# Fitting a helical minibinder to YolI

How do you grip a protein surface that offers little to bury? The target here, the putative bacterial tautomerase YolI, presents acidic side chains, exposed loop backbone and small nonpolar patches. A binder has to pull water away from these groups and offer something in return.

Target sequence: MPLLMIDTIRGQYDETELRRLMDAVQDAVVDAFGVPDTDRYQILTQHEPFELVALDTGLGIQRSARLVIVRVTSKERPQDAKVALYRALARTLHERLGIQGNDLVVSITENGDADWSFGQGEAQFLTGAL

Starting binder, 85 residues: VSTDPDDLRARHARYLRARRRYRRGLRRAQRLLRENLASPAGRSPAGRARSAALRRDIRIYRYELREVAYSLREVRAKMRENGLS

Computed backbone of the complex, before any changes:
């Protein structure tokens, strides 16, 4: 079960493009992780330009204003699935939105069964409902 | 959840790719664990830590394969309901 935060710079994408971005991100997650169709939790945030800063970590990767940061909170995934996610995101966002690989940043935070509640004040991975 | 035929086929293909990747990863992790346990270096503190990491990976792969199997059953049922094969 992944929770996705998708961060963009305001003015770079219209609503139609943002909806396409959210769909493309979900398709990449399904491709890499194989999550069920009901496992879609996304938060899209458009930031003023000064509010979103990404340099290159010394790698020589030049960012533009079309920068997209995808933050993933997920239970444990194998390393190869994480690498597959980075590749699937880069490919899918480029194919559907023309987003260059130099403008995509992805970070994954892993958590456990006790770290989720999908409602009713219950931890559904702990109760066995999930 | 979309029942459009092209969307269902695309989802099915994605699940098959994820399953294939997880199966390969599981087989690799199992082989590496066997090799490490059979090695004298595997009894060292570093070797024991490597075995623990490999056992964790195997547990995760098995969980993910179960999840993908559920996802495949669900999408295939929807494909049958919509006359797809």
């Amino acid at each position: 079960m992944p929770l996705l935060m998708i961060d963009t710079i305001r003015g770079q994408y219209d609503e139609t493009e943002l909806r396409r971005l959210m769909d493309a991100v979900q398709d990449a997650v399904v491709d890499a992780f194989g999550v069920p169709d009901t496992d879609r939790y996304q938060i899209l945030t458009q930031h003023e330009p000064f509010e979103l800063v990404a340099l290159d970590t010394g790698l020589g990767i030049q960012r533009s204003a079309r920068l997209v940061i995808v933050r993933v909170t997920s239970k444990e995934r194998p390393q190869d699935a994480k690498v597959a996610l980075y590749r699937a995101l880069a490919r899918t966002l480029h194919e559907r939105l023309g987003i260059q690989g130099n403008d995509l940043v992805v970070s994954i935070t892993e958590n456990g069964d006790a770290d989720w509640s999908f409602g009713q004040g219950e931890a559904q991975f702990l109760t066995g409902a999930l | 959840v979309s029942t459009d035929p092209d969307d269902l086929r695309a989802r099915h293909a994605r699940y098959l790719r994820a399953r294939r990747r997880y199966r390969r990863g599981l087989r690799r992790a199992q082989r590496l664990l066997r090799e490490n346990l059979a090695s004298p270096a595997g009894r060292s503190p570093a070797g024991r830590a490597r075995s623990a990491a490999l056992r964790r990976d195997i547990r995760i792969y098995r969980y993910e394969l179960r999840e993908v199997a559920y996802s495949l059953r669900e999408v295939r049922a929807k494909m049958r309901e919509n006359g797809l094969s």

All structures here are computed, and each binding change is a model's judgment of the interface rather than a measurement.

The binder's first helix lies along target residues D27 to D37 and reaches toward D80. Its second helix meets the target's E76–P78 loop and passes G34. Each candidate is built on the best design so far, the baseline, and its swaps are kept only if it does better.

## 1. R14L and Y61L

With R14L and Y61L, computed binding goes down. The binder's R14 forms a salt bridge with target D27, and its Y61 hydrogen-bonds to target D80. The leucines keep some packing but can make neither polar bond, a plausible cost on an acidic surface.

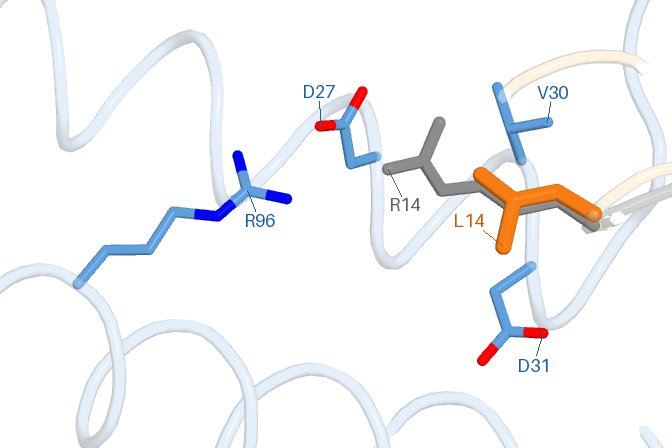
R14L near target D27, V30, D31 and R96, with the old side chain gray, the new one orange and target residues blue. Only one of the repeated predictions is pictured each time, with dashes for its possible hydrogen bonds; the text counts only contacts that most of the models share.

## 2. R21A and E74D

Predicted binding is weaker for R21A with E74D. The binder's R21 hydrogen-bonds to the target backbone at D31 and A32 and rests against D80 and A84; alanine reaches none of them. Shortening binder E74 removes a close approach to the like-charged target D37, apparently without compensating.

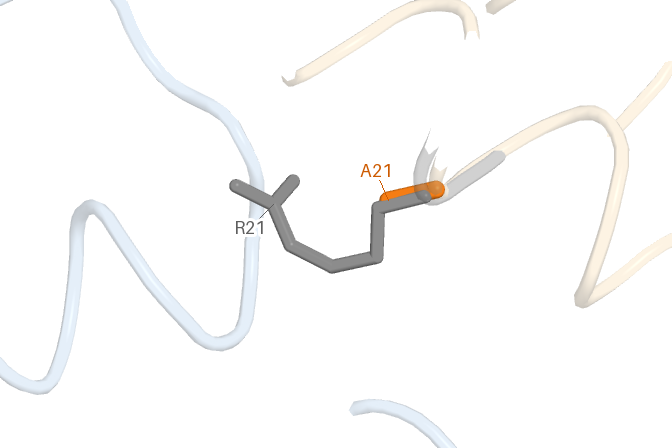
R21A, with the old binder overlaid on the new pose and no target residue near enough to draw.

## 3. Y15A and R17K

Y15A and R17K together lower computed binding. The binder's Y15 covers target V30, G34 and V35 and hydrogen-bonds to V35 and D37, while its R17 pairs with target D31. Neither replacement holds a lasting contact, and the binder shifts position.

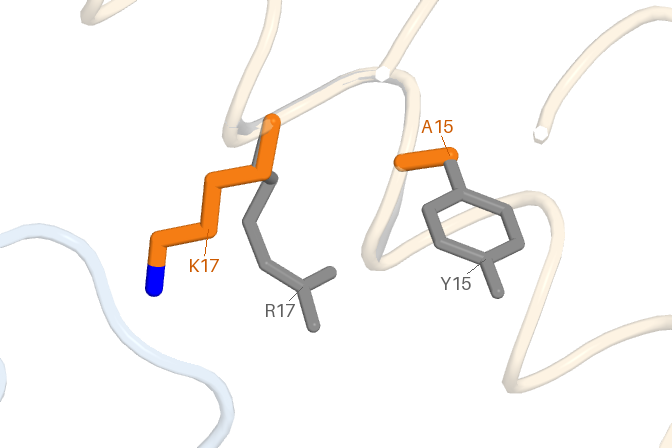
Y15A and R17K, with the old binder overlaid on the new pose and no target residue within drawing range.

## 4. G25L and A77R

This candidate carries G25L and A77R, and predicted binding is far weaker. The binder's G25 only grazes target D80, and its A77 has no stable contact. The model now cannot place the binder reliably. Added bulk may be responsible, but the contacts do not settle it.

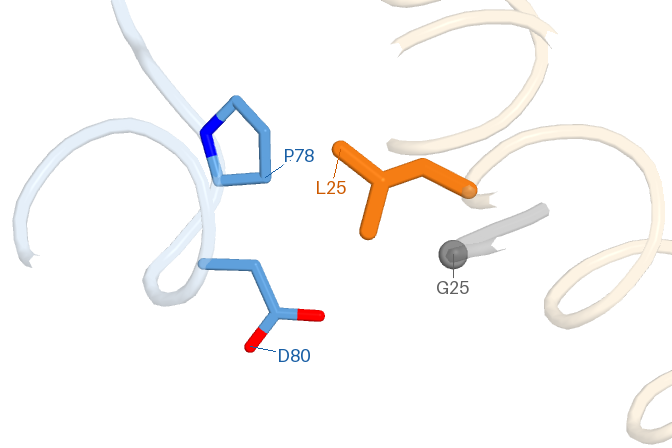
G25L beside target P78 and D80.

## 5. V1S and V68I

Computed binding goes down with V1S and V68I. Serine gives up the binder tip's contact with target D37, while isoleucine sits against target G34 just as valine does. Binder Y22 also loses its hydrogen bond to the target's F33 backbone. These small changes leave the cause unclear.

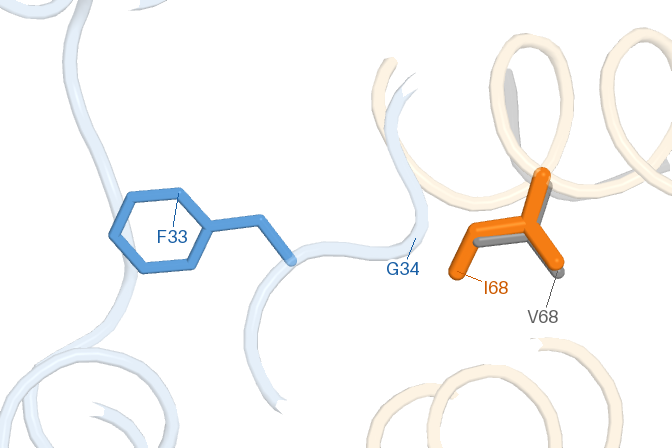
V68I next to target F33 and G34.

## 6. Y22W and V68A

Pairing Y22W with V68A makes predicted binding much weaker. The binder's Y22 nestles among target F33, P78 and A81 and hydrogen-bonds to the F33 backbone; its V68 covers target G34. With one enlarged and the other trimmed, no dependable arrangement emerges.

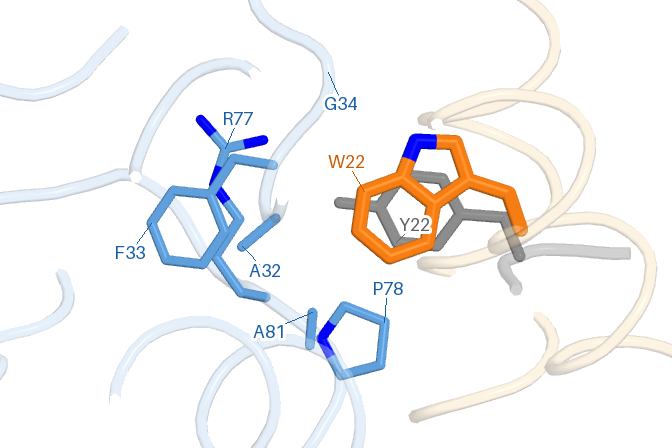
Y22W among target A32, F33, G34, R77, P78 and A81.

## 7. Y22W

With Y22W alone, computed binding goes down sharply. The binder's placement is again uncertain, so this swap is enough to do the damage. Tryptophan is larger than tyrosine and lacks its hydroxyl, which may make it a poor fit between target F33 and P78.

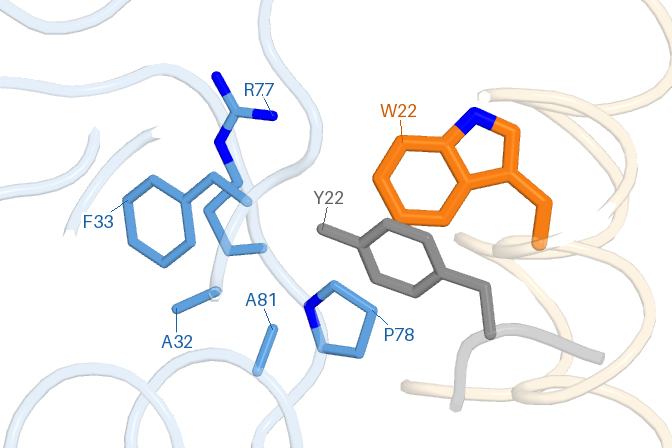
Y22W with target A32, F33, R77, P78 and A81.

## 8. E64Q

E64Q makes predicted binding stronger and becomes part of the baseline. The binder's glutamate forms a salt bridge with target R77. Glutamine still hydrogen-bonds to R77, and adds a bond to the target's E76 backbone and packing against P78. An amide can donate as well as accept hydrogen bonds, and probably costs less to bury.

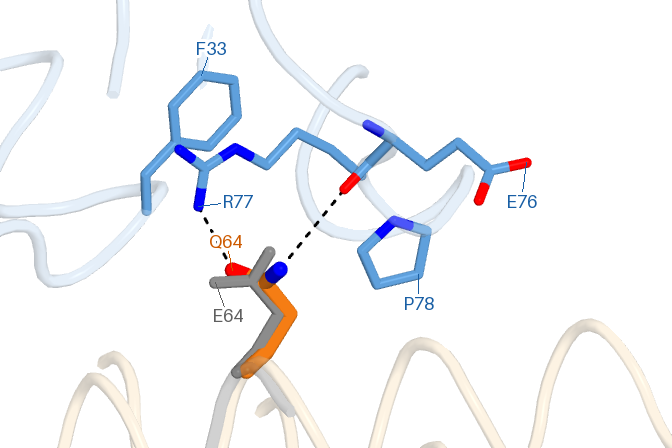
E64Q beside target F33, E76, R77 and P78.

## 9. R11Y and Y15R

Under R11Y and Y15R, computed binding falls steeply. The binder loses R11's salt bridge to target D37 and Y15's packing across target V30, G34 and V35. It shifts, leaving both new residues against target P36 and R15 bonded to the G34 backbone. The placement of ring and charge evidently matters.

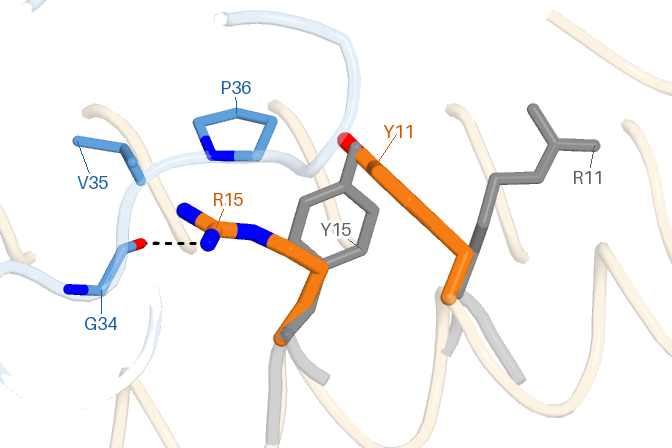
Y15R and R11Y near target G34, V35 and P36, with the old binder overlaid on the new pose.

## 10. E67F and K78H

Predicted binding is far weaker with E67F and K78H. The binder's E67 pairs with target R77, and its K78 with target D37. Phenylalanine and a mostly neutral histidine are poor substitutes in salt bridges, which may be why the model finds no reliable fit.

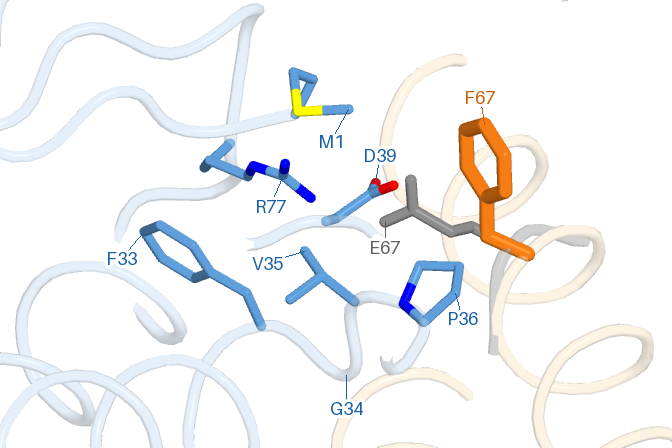
E67F overlaid on the earlier design's pose, near target M1, F33 to P36, D39 and R77.

## 11. Q64D and E67F

Q64D with E67F sends computed binding down. The binder's D64 forms a salt bridge with target R77 but lacks glutamine's contacts with E76 and P78. Binder F67 touches target P36, losing both V35 and the charge pairing with R77. Either loss could contribute.

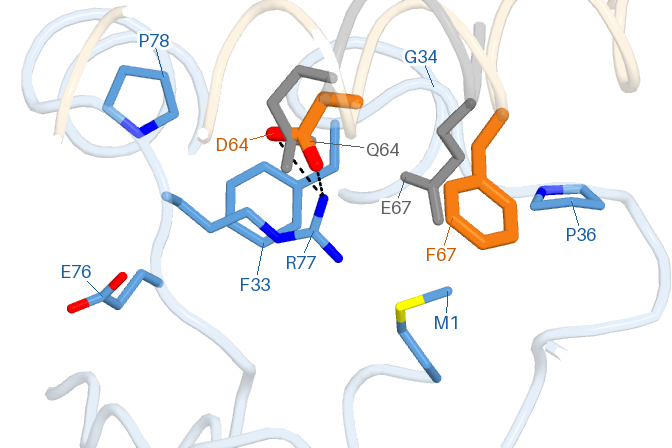
E67F and Q64D near target M1, F33, G34, P36 and E76 to P78.

## 12. Y22W

On the baseline containing Q64, Y22W gives weaker predicted binding. This time the binder docks, with tryptophan against target F33 and A81, but without tyrosine's backbone hydrogen bond or its P78 contact. The larger ring seems to engage less of the site.

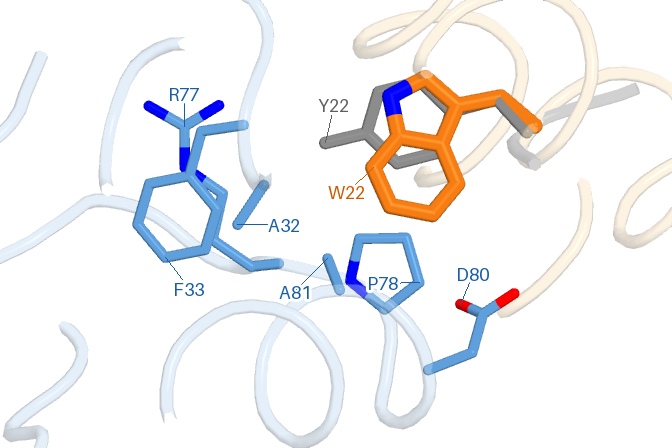
Y22W amid target A32, F33, R77, P78, D80 and A81.

## 13. E35Q and V68I

Computed binding goes up with E35Q and V68I, and both join the baseline. Binder position 35 has no lasting target contact either way, and I68 stays on target G34. Elsewhere, binder Q64 and E67 gain hydrogen bonds to the target backbone at F33 and M1 respectively, while binder Y15, R21 and Y22 lose backbone bonds. V68I also appeared in the weaker candidate 5, so neither swap can claim the gain alone.

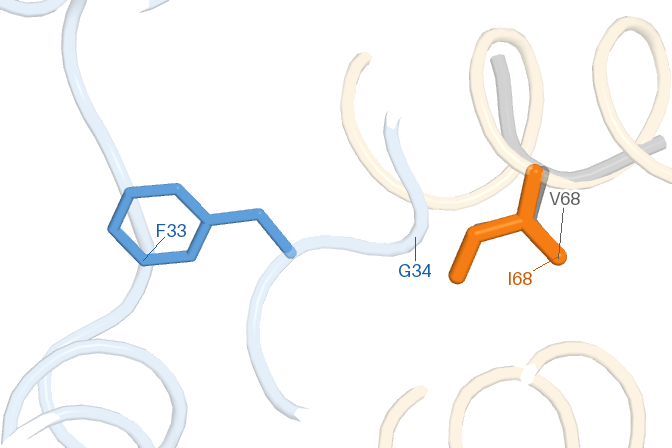
V68I alongside target F33 and G34.

## 14. R11Y and I68L

Combining R11Y and I68L leaves predicted binding much weaker. The binder's Y11 lies against target V30 and D37 but cannot form arginine's salt bridge. Binder L68 still meets target G34, though binder Q64 loses its bond to the F33 backbone. Both candidates with R11Y fare badly, hinting that this charge matters, although neither isolates it.

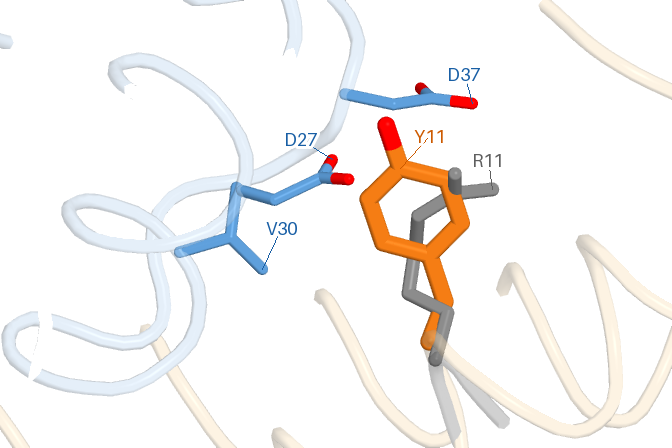
R11Y near target D27, V30 and D37.

## 15. I60H

I60H brings a large drop in computed binding. The binder's isoleucine spans target E76, R77 and P78, whereas histidine touches K75 and E76 and leaves the rest. A branched, nonpolar side chain probably suits the proline ring and neighboring carbon chains better than a flat, polar one.

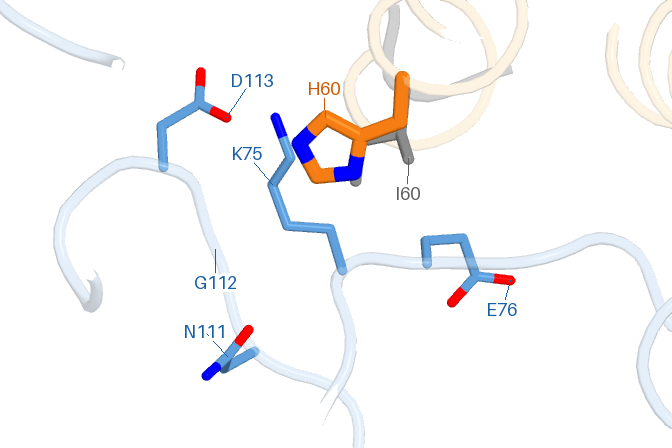
I60H near target K75, E76 and N111 to D113, with the old binder overlaid on the new pose.

## 16. V1K and Y63D

Predicted binding is stronger with V1K and Y63D, which both enter the baseline. The binder's V1 touches target D37 and its Y63 touches target K75, yet neither replacement makes a stable contact. Longer-range attraction to those oppositely charged residues is possible, but the contacts do not explain the gain.

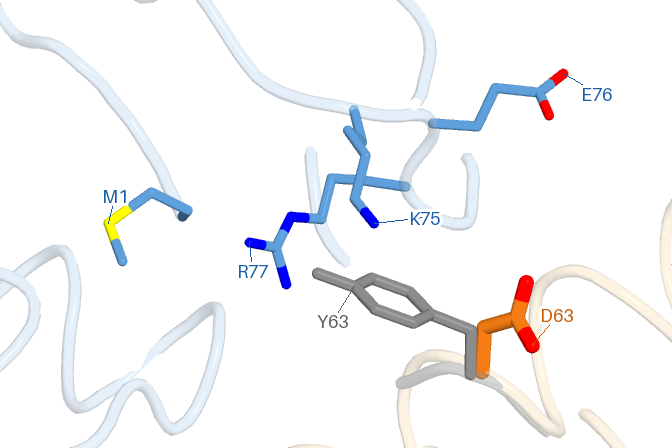
Y63D near target M1, K75, E76 and R77.

## 17. I60F and K78L

With I60F and K78L, computed binding goes down a long way. The model can no longer seat the binder with any certainty. One swap puts a rigid ring where binder I60 fits the target's E76–P78 loop; the other removes the lysine that pairs with target D37.

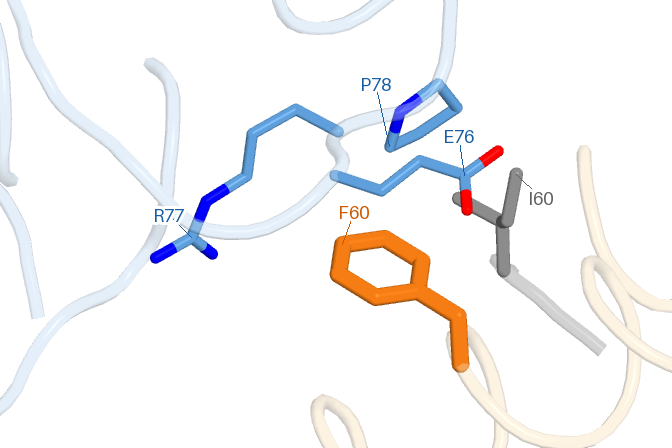
I60F by target E76, R77 and P78.

## 18. Y22N and E74V

Y22N plus E74V weakens predicted binding. The binder's Y22 now bonds to the target's A32 backbone and packs against D80 and A81, whereas asparagine only brushes P78. Binder position 74 is marginal before and after, so the lost ring is the likelier cause.

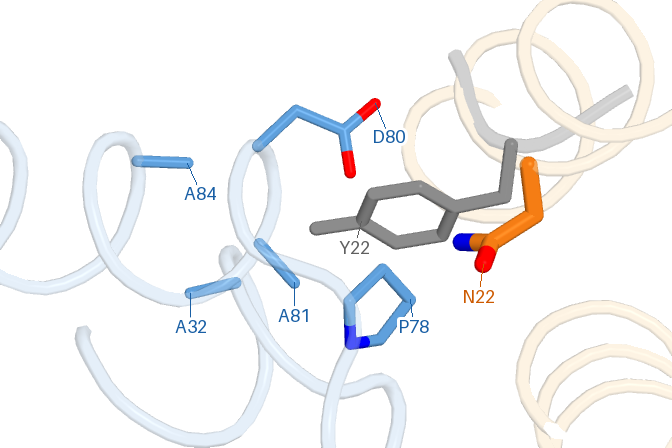
Y22N among target A32, P78, D80, A81 and A84.

## What YolI wants from a binder

The best design is candidate 16, carrying V1K, E35Q, Y63D, E64Q and V68I. Its interface is modelled with confidence, and its predicted binding is far stronger than the starting binder's.

Final sequence: KSTDPDDLRARHARYLRARRRYRRGLRRAQRLLRQNLASPAGRSPAGRARSAALRRDIRIYRDQLREIAYSLREVRAKMRENGLS

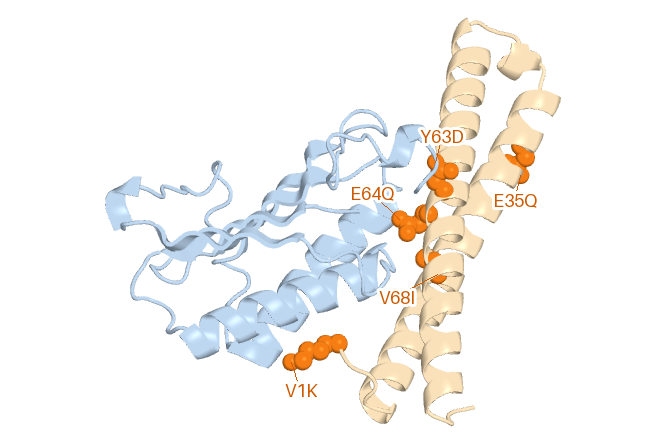
The final complex, with the target pale blue, the binder pale orange and side chains changed from the start as orange spheres.

The predictions favor positive charges facing the target's acids: binder R11 and K78 at D37, R14 at D31, and R56 and R59 at E76. Binder E67 supplies the opposite charge for target R77.

Between these pairs, they favor side chains that both pack and hydrogen-bond. Binder Y15 covers target V30, G34 and V35, Y22 bridges A32 to D80 and A81, and Y61 meets P78 and D80. Single swaps give the clearest preferences: tyrosine over tryptophan at binder position 22, isoleucine over histidine at 60, and glutamine over glutamate at 64.

The changes to avoid, on these predictions, are resizing the Y15 and Y22 rings, putting a ring at position 60, and trading salt bridges for nonpolar bulk, though much of that evidence comes from paired swaps.